User: What is the target, and where is the site?

Target sequence: MTADDEGYRGPATLVVAGETIDVEVLLDARHEPFDGRLHWSGRVRACRRLGELLGTRGGPAEIRTPGHAAVGTLSEPDPWNRFRITGTGPPPFGLDGPPPPETD

Starting nanobody: QVQLVESGGGLVQAGGSLRLSCAASGYSIDDYNLGWFRQAPGKEREGVAAMVRVDGSLLYADSVKGRFTISRDKGKNTVYLQMDSLKPEDTATYYCAAVREDARYDSDIQWGQGTQVTVSS

Co-folded model of the target and the binder:
């Protein structure tokens, strides 16, 4: 039972800049007290293809997991080509269920 | 816990070479994205060289391409930065960095304490 049990770790498909790219993601979601809306964010695991497509820029992207999809924004990759992705509204994964592992 | 310890820094004449080492303890470096960063006084820390875990690819800042080489020795659990054709603008504190592929936050990056490289003209 951990503080981040509303997260998703697993495969996803990105649709960005006219391309469809299979990736692995680490996402979480939270209600923001300020606006009362659900916000989601996380990291895309290192992906050479995504770095080649976007360089150091980001852009809008659709992200899909089984049974879910959302639009978010990819932003500045780190030196290992791990992009950050964020969005507002229903996340691209389910918000239920059993606790995931302790924070690592 | 994972610890990273850099060595090999020092003072060198322009055109010279240095080899930095980063010994890791606690876990195998095979499980991490590995890299070298540097920070000169008054500047932001910048990535210099990276070894990407998922595909083994090597990435370099444009300013060091062809002069610097990142490598590792699995048996010694050590990451290296070979620095050739050094220039005064390479002067900086150099940091070894490691981050697990499943890390979510920038605060999860493991940093060494840094080693000073000074290149005189």
């Amino acid at each position: 039972m951990t503080a981040d049990d509303e997260g998703y770790r697993g495969p996803a498909t990105l649709v960005v800049a006219g391309e469809t790219i299979d990736v692995e993601v680490l996402l979480d979601a939270r209600h923001e007290p300020f606006d009362g809306r659900l916000h989601w964010s996380g990291r895309v695991r290192a992906c050479r293809r995504l770095g080649e497509l976007l360089g150091t820029r980001g852009g809008p992207a659709e992200i899909r997991t089984p049974g879910h999809a959302a639009v978010g924004t990819l932003s500045e990759p780190d030196p290992w080509n791990r992009f950050r992705i964020t969005g507002t509204g229903p996340p691209p994964f389910g918000l239920d269920g059993p606790p995931p592992p302790e924070t690592d | 816990q994972v610890q990273l310890v850099e060595s090999g820094g020092g003072l060198v004449q322009a055109g010279g070479s240095l080899r930095l080492s980063c010994a890791a303890s606690g876990y195998s470096i095979d499980d991490y994205n590995l890299g070298w960063f540097r920070q000169a006084p008054g500047k932001e820390r910048e990535g210099v060289a990276a070894m990407v875990r998922v595909d083994g690819s090597l990435l370099y800042a444009d300013s060091v391409k062809g002069r610097f080489t990142i490598s590792r020795d699995k048996g010694k659990n050590t990451v290296y930065l070979q620095m050739d054709s050094l220039k005064p603008e390479d002067t900086a504190t150099y940091y070894c960095a490691a981050v697990r592929e499943d890390a979510r936050y920038d605060s999860d990056i493991q940093w060494g304490q840094g080693t000073q490289v000074t290149v005189s003209s």

Advisor: The target is a DUF4873 domain-containing protein from Pseudonocardia, possibly just one domain of it. The site spans strand residues R9, L26, D28, G42, R43, D78, N81 and R82, and loop residues R45, A46, P79 and W80. All structures and outcomes here are model predictions, untested by experiment. Numbering is sequential along each chain, with no antibody scheme.

User: What does V52N/S57T do in the nanobody's CDR2?

Advisor: The starting design has no reliable placement, so neither old residue has known contacts. The mutant comes out behind in the prediction. Its placement is also uncertain, leaving no structural explanation.

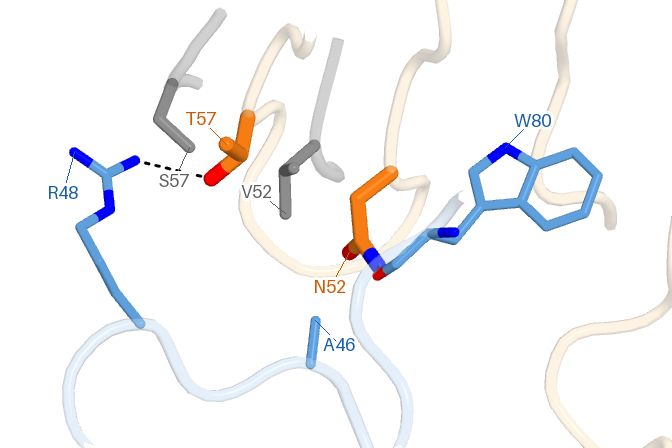
V52N/S57T with target A46, R48 and W80; old side chains are gray, new ones orange and target residues blue. Only one of the repeated predictions is pictured each time, with dashes for its possible hydrogen bonds; only those that persist from model to model count as bonds in the text.

User: And E101L, in CDR3?

Advisor: E101 likewise has no known partner. Replacing its acid with leucine is predicted to be harmful, and the binder still does not settle on the target.

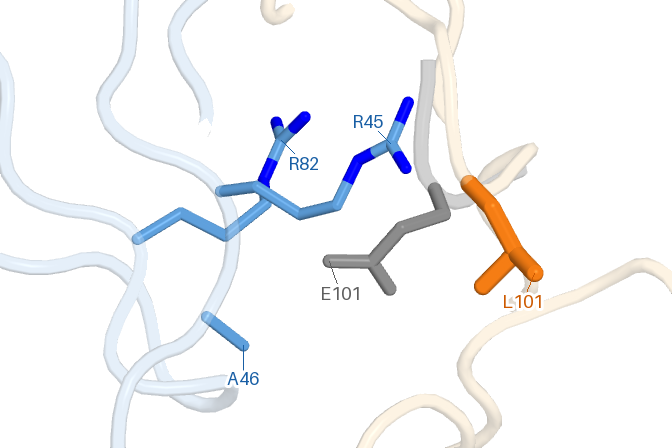
E101L with target R45, A46 and R82.

User: What about E101W?

Advisor: The same unplaced glutamate becomes aromatic, and the mutant underperforms in silico, again without a dependable pose. Both substitutions remove a negative charge, which may matter at this arginine-rich site.

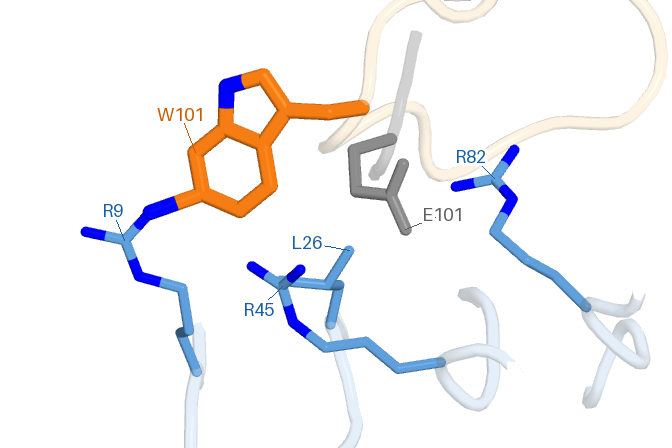
E101W with target R9, L26, R45 and R82, the old binder overlaid on the new pose.

User: How does N33L in CDR1 fare?

Advisor: N33 has no established contacts. The mutant is about level in the prediction. Leucine lies against target W80 and R82, but the starting design stays the best so far.

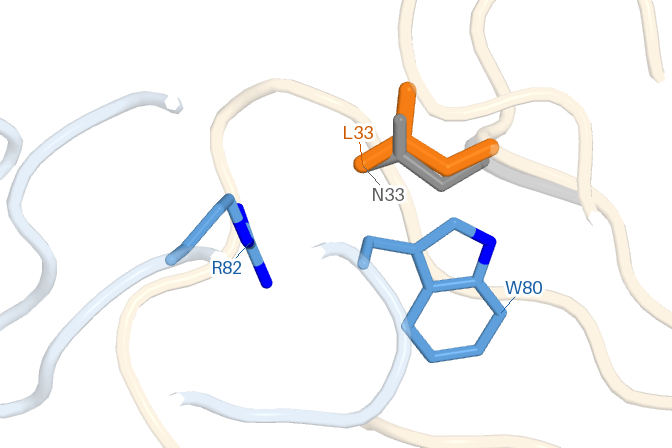
N33L with target W80 and R82, the old binder overlaid on the new pose.

User: What happens with R104A in CDR3?

Advisor: R104 has no assignable partner either. The mutant is a better predicted binder and becomes the best design so far. It takes a defined pose, with alanine against target L26. Removing a long, positive side chain probably eases the approach to a surface bearing R9 and R43.

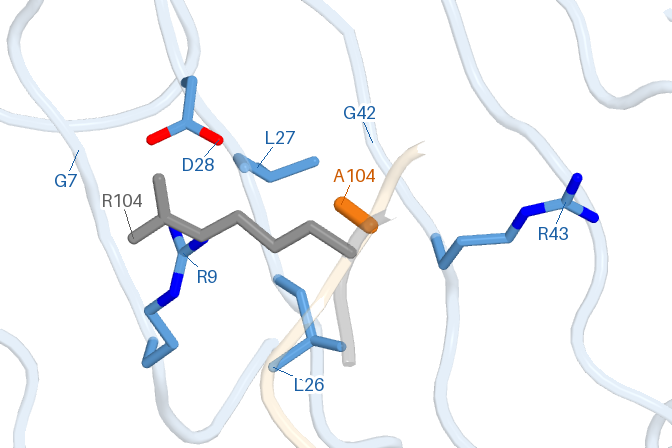
R104A with target R9, L26, D28, G42 and R43.

User: What does L59I/I109W do on top of that?

Advisor: L59 in CDR2 and I109 in CDR3 both rest against target W80. The mutant comes out behind in the prediction. I59 only grazes P79 and N81, while W109 meets D78, P79 and W80. Binder E101 gains hydrogen bonds to A46 and R82, but binder A97 leaves W80, Y105 loses its hydrogen bond to D28, and D106 its salt bridge to R43. The pair seems to shift the fit, though neither substitution can be singled out.

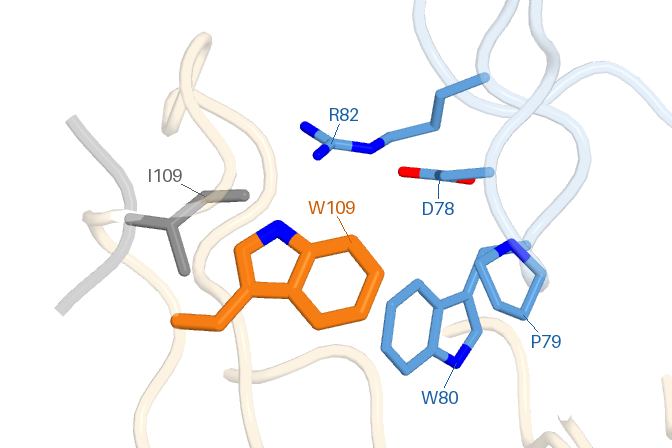
I109W with target D78, P79, W80 and R82.

User: And V99A?

Advisor: V99, in CDR3, also touches target W80. Shortening it is predicted to be harmful. The pose becomes unreliable, suggesting that nonpolar contact here helps anchor the binder.

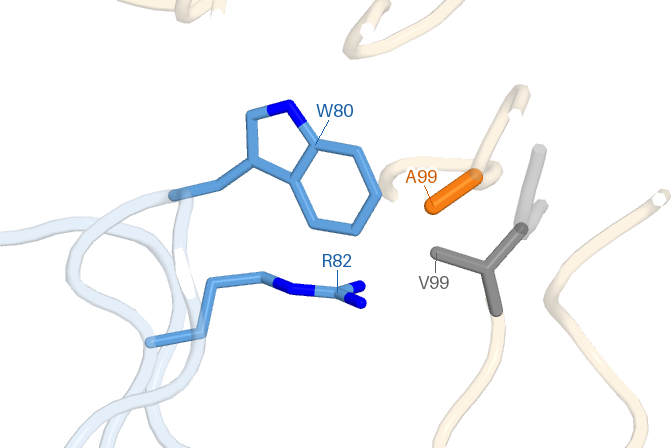
V99A with target W80 and R82.

User: What about V99L?

Advisor: This lengthens the same side chain against W80. The mutant outperforms the best design so far in silico and replaces it. Leucine keeps that contact and probably fills the space beside the ring more fully. Binder L59 also reaches target N81, while binder D106 comes close to the similarly charged D78.

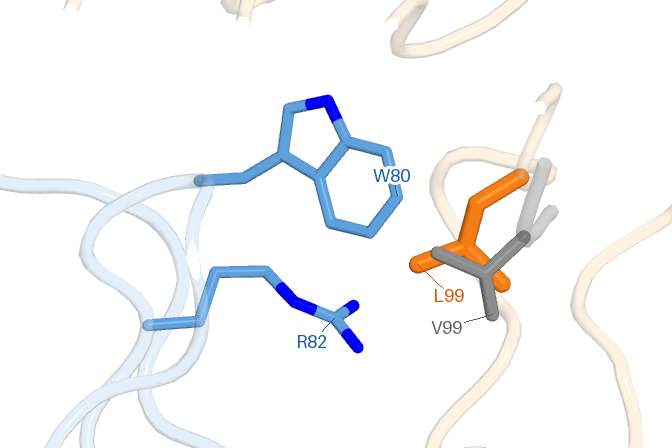
V99L with target W80 and R82.

User: How does E101D/A104R fare?

Advisor: E101 forms a salt bridge with target R45, and A104 lightly brushes R9, L26, D28, G42 and R43. The mutant is a poorer predicted binder. D101 keeps the bridge, while R104 lies along L26 and L27 and hydrogen-bonds to the L27 backbone. The returning arginine is the likelier cause, although this pair cannot establish that.

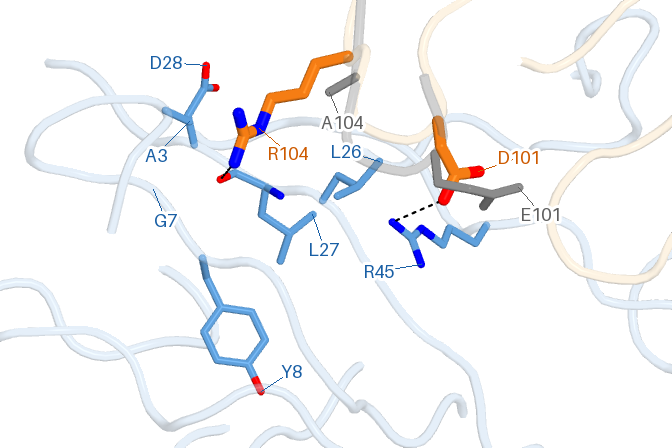
E101D/A104R with target L26, L27, D28 and R45.

User: What about L59F/D106Y?

Advisor: L59 touches target W80 and N81, and D106 in CDR3 pairs with R43 while sitting near D78. The mutant underperforms in silico. F59 retains only N81, and Y106 finds no stable partner. The aromatics apparently give up useful contacts without replacing them.

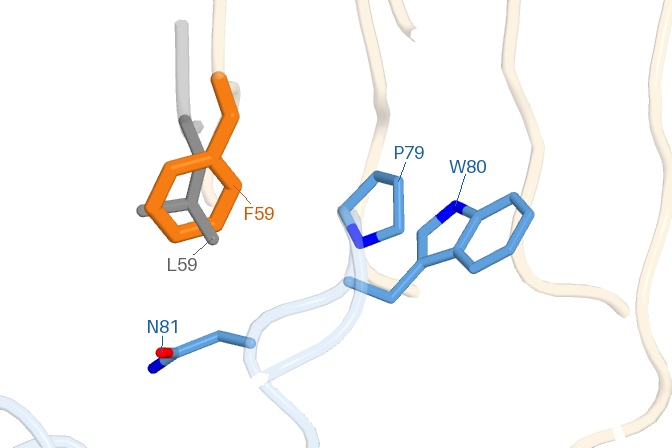
L59F with target P79, W80 and N81.

User: And A103S/D106L?

Advisor: A103 in CDR3 hydrogen-bonds through its backbone to target R82, and D106 sits by R43 and D78 as before. This mutant comes out far ahead in the prediction and is now the best design so far. S103 keeps the backbone bond, and L106 settles against D78. Binder V54 gains contact with A46 and E101 a backbone bond to R82, while binder A50 and A97 leave W80.

Relieving repulsion from D78 may outweigh the lost salt bridge. Tyrosine also removes the charge, so leucine's fit plausibly matters too, but neither substitution is tested alone.

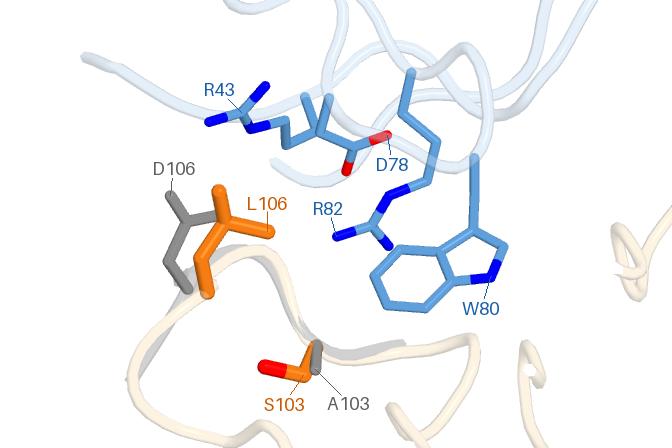
A103S/D106L with target R43, D78, W80 and R82.

User: What does V54E/A104R do?

Advisor: V54 in CDR2 touches target A46, and A104 now nestles against G42 and R43. The pair is predicted to be harmful. E54 makes a salt bridge with R45, and R104 lies along L26, L27 and D28, bonding to the L27 backbone. Any benefit from the new bridge may be masked by the arginine.

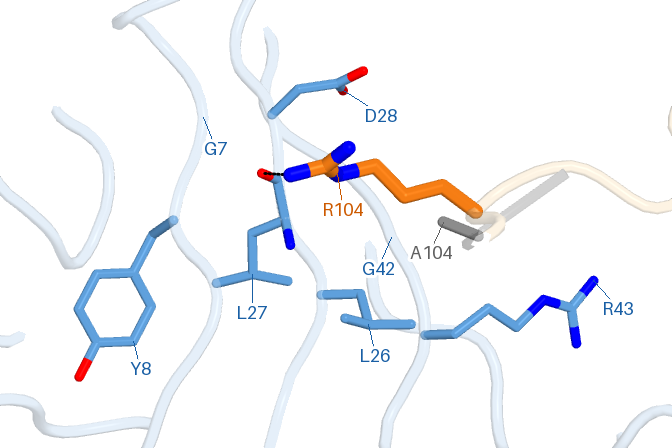
A104R with target L26, L27, D28, G42 and R43.

User: What about E101D alone?

Advisor: E101 lies against target R45, forms a salt bridge with it, and makes backbone hydrogen bonds with R45 and R82. The substitution is predicted to be harmless, with no clear gain, so glutamate stays. Aspartate preserves those contacts and adds a salt bridge to R82. The charge seems to matter more than the length.

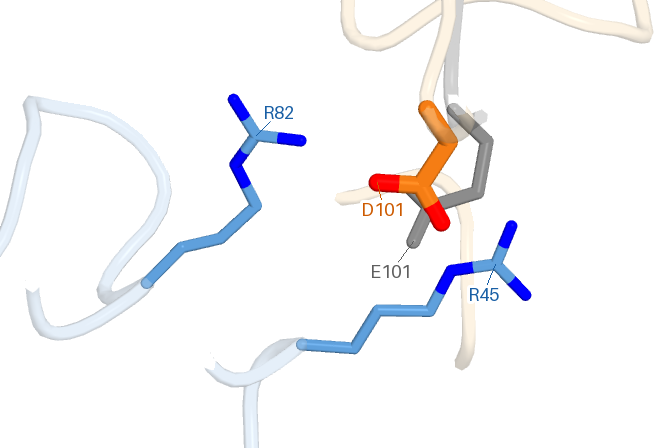
E101D with target R45 and R82.

User: And A104R alone?

Advisor: A104 sits against target G42 and R43. The mutant is a poorer predicted binder. Arginine again lies along L26, L27 and D28; binder D102 gains a salt bridge to R9, but L59 loses N81. This isolates a cost at 104, probably because only a small, uncharged residue fits beside G42 and R43.

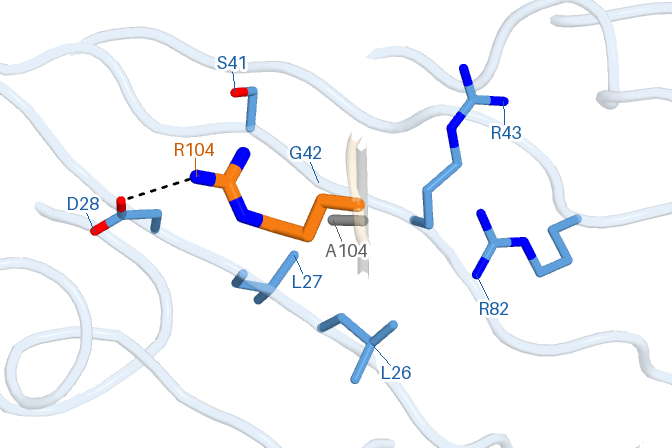
A104R with target L26, L27, D28, G42 and R43.

User: How does M51W/E101D fare?

Advisor: M51 in CDR2 only skims target W80, and E101 engages R45 and R82. The mutant performs about the same in silico and is not kept. W51 remains marginal to the interface, and D101 holds R45 but not R82. The extra bulk apparently adds little.

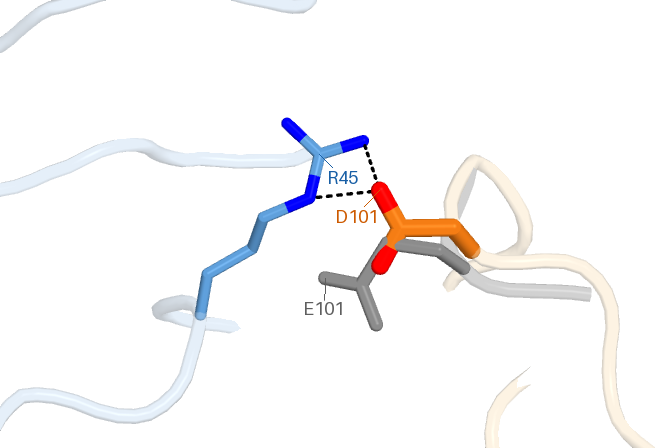
E101D with target R45.

User: What happens with G35W in CDR1?

Advisor: G35 makes only faint contact with target W80. The mutant falls far behind in the prediction and has no trustworthy pose. The new ring probably takes up the room that W80 needs.

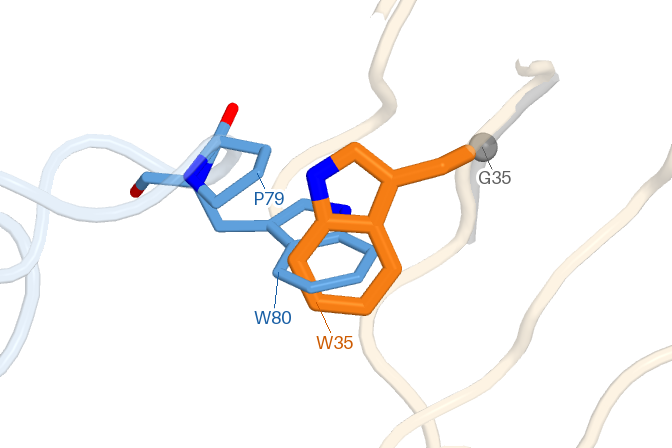
G35W with target P79 and W80, the variant overlaid on the earlier design's pose.

User: And I109F?

Advisor: I109 rests against target W80. The mutant is a far poorer predicted binder. Phenylalanine still touches W80, so the contacts do not explain the drop. A rigid ring may fit badly here, consistent with the earlier mutant containing I109W.

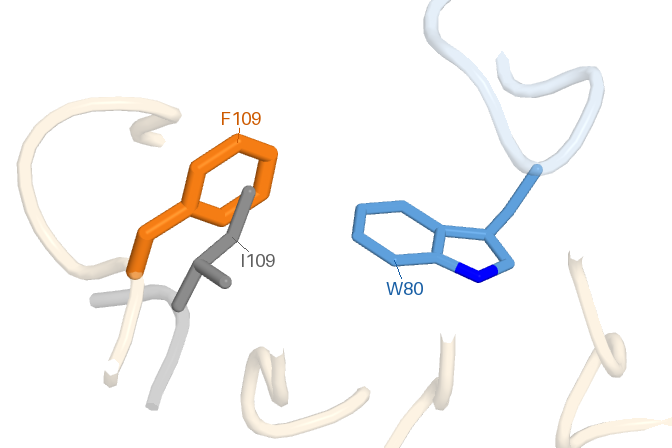
I109F with target W80.

User: What about V54T?

Advisor: V54 touches target A46. The substitution is predicted to be roughly neutral, and valine stays. Threonine, similar in shape, touches R45 instead, suggesting some tolerance for polarity here.

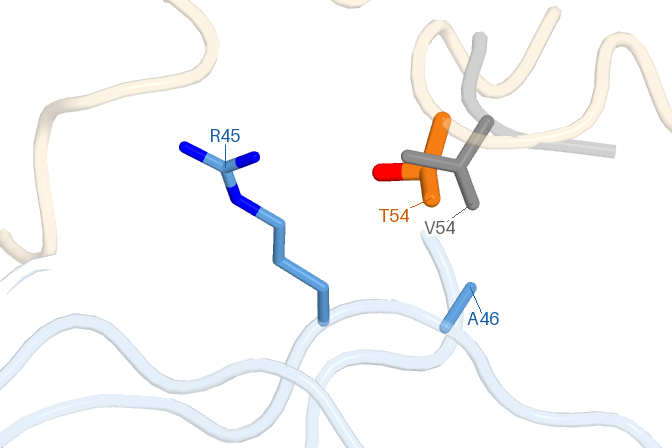
V54T with target R45 and A46.

User: Which design is best overall?

Advisor: The one carrying V99L/A103S/R104A/D106L. It comes out far ahead of the start in the prediction, with a confidently modelled interface.

Final sequence: QVQLVESGGGLVQAGGSLRLSCAASGYSIDDYNLGWFRQAPGKEREGVAAMVRVDGSLLYADSVKGRFTISRDKGKNTVYLQMDSLKPEDTATYYCAALREDSAYLSDIQWGQGTQVTVSS

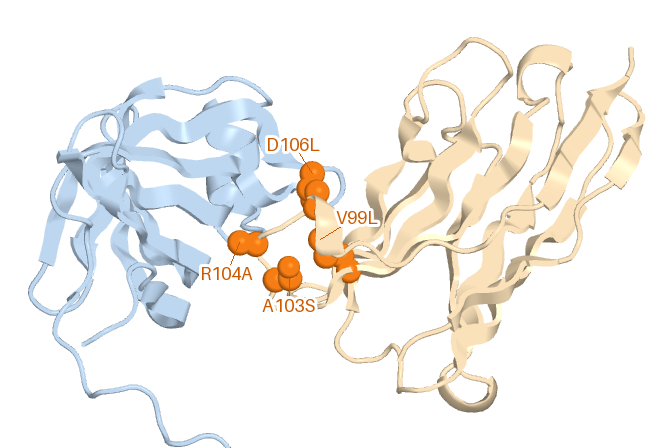
The final complex, with the target pale blue, the binder pale orange and side chains that differ from the start as orange spheres.

User: What does this target want from a binder?

Advisor: The predictions favor a largely nonpolar pocket around target W80, lined by binder N33, F37, V52, L59, L99 and I109, with a backbone hydrogen bond from L34. Leucine does better at 99 than valine or alanine, and glycine at 35 appears to leave necessary room.

Along CDR3, they favor an acid at 101 for target R45, backbone bonds from 101 and 103 to R82, and alanine at 104 against G42 and R43. Binder Y105 hydrogen-bonds to D28. Leucine at 106 against D78 is favored together with serine at 103.

They disfavor arginine at 104, large aromatics at 35 or 109, shortening 99, nonpolar replacements at 101, and probably an acid at 106. Extra salt bridges alone do not ensure better predicted binding.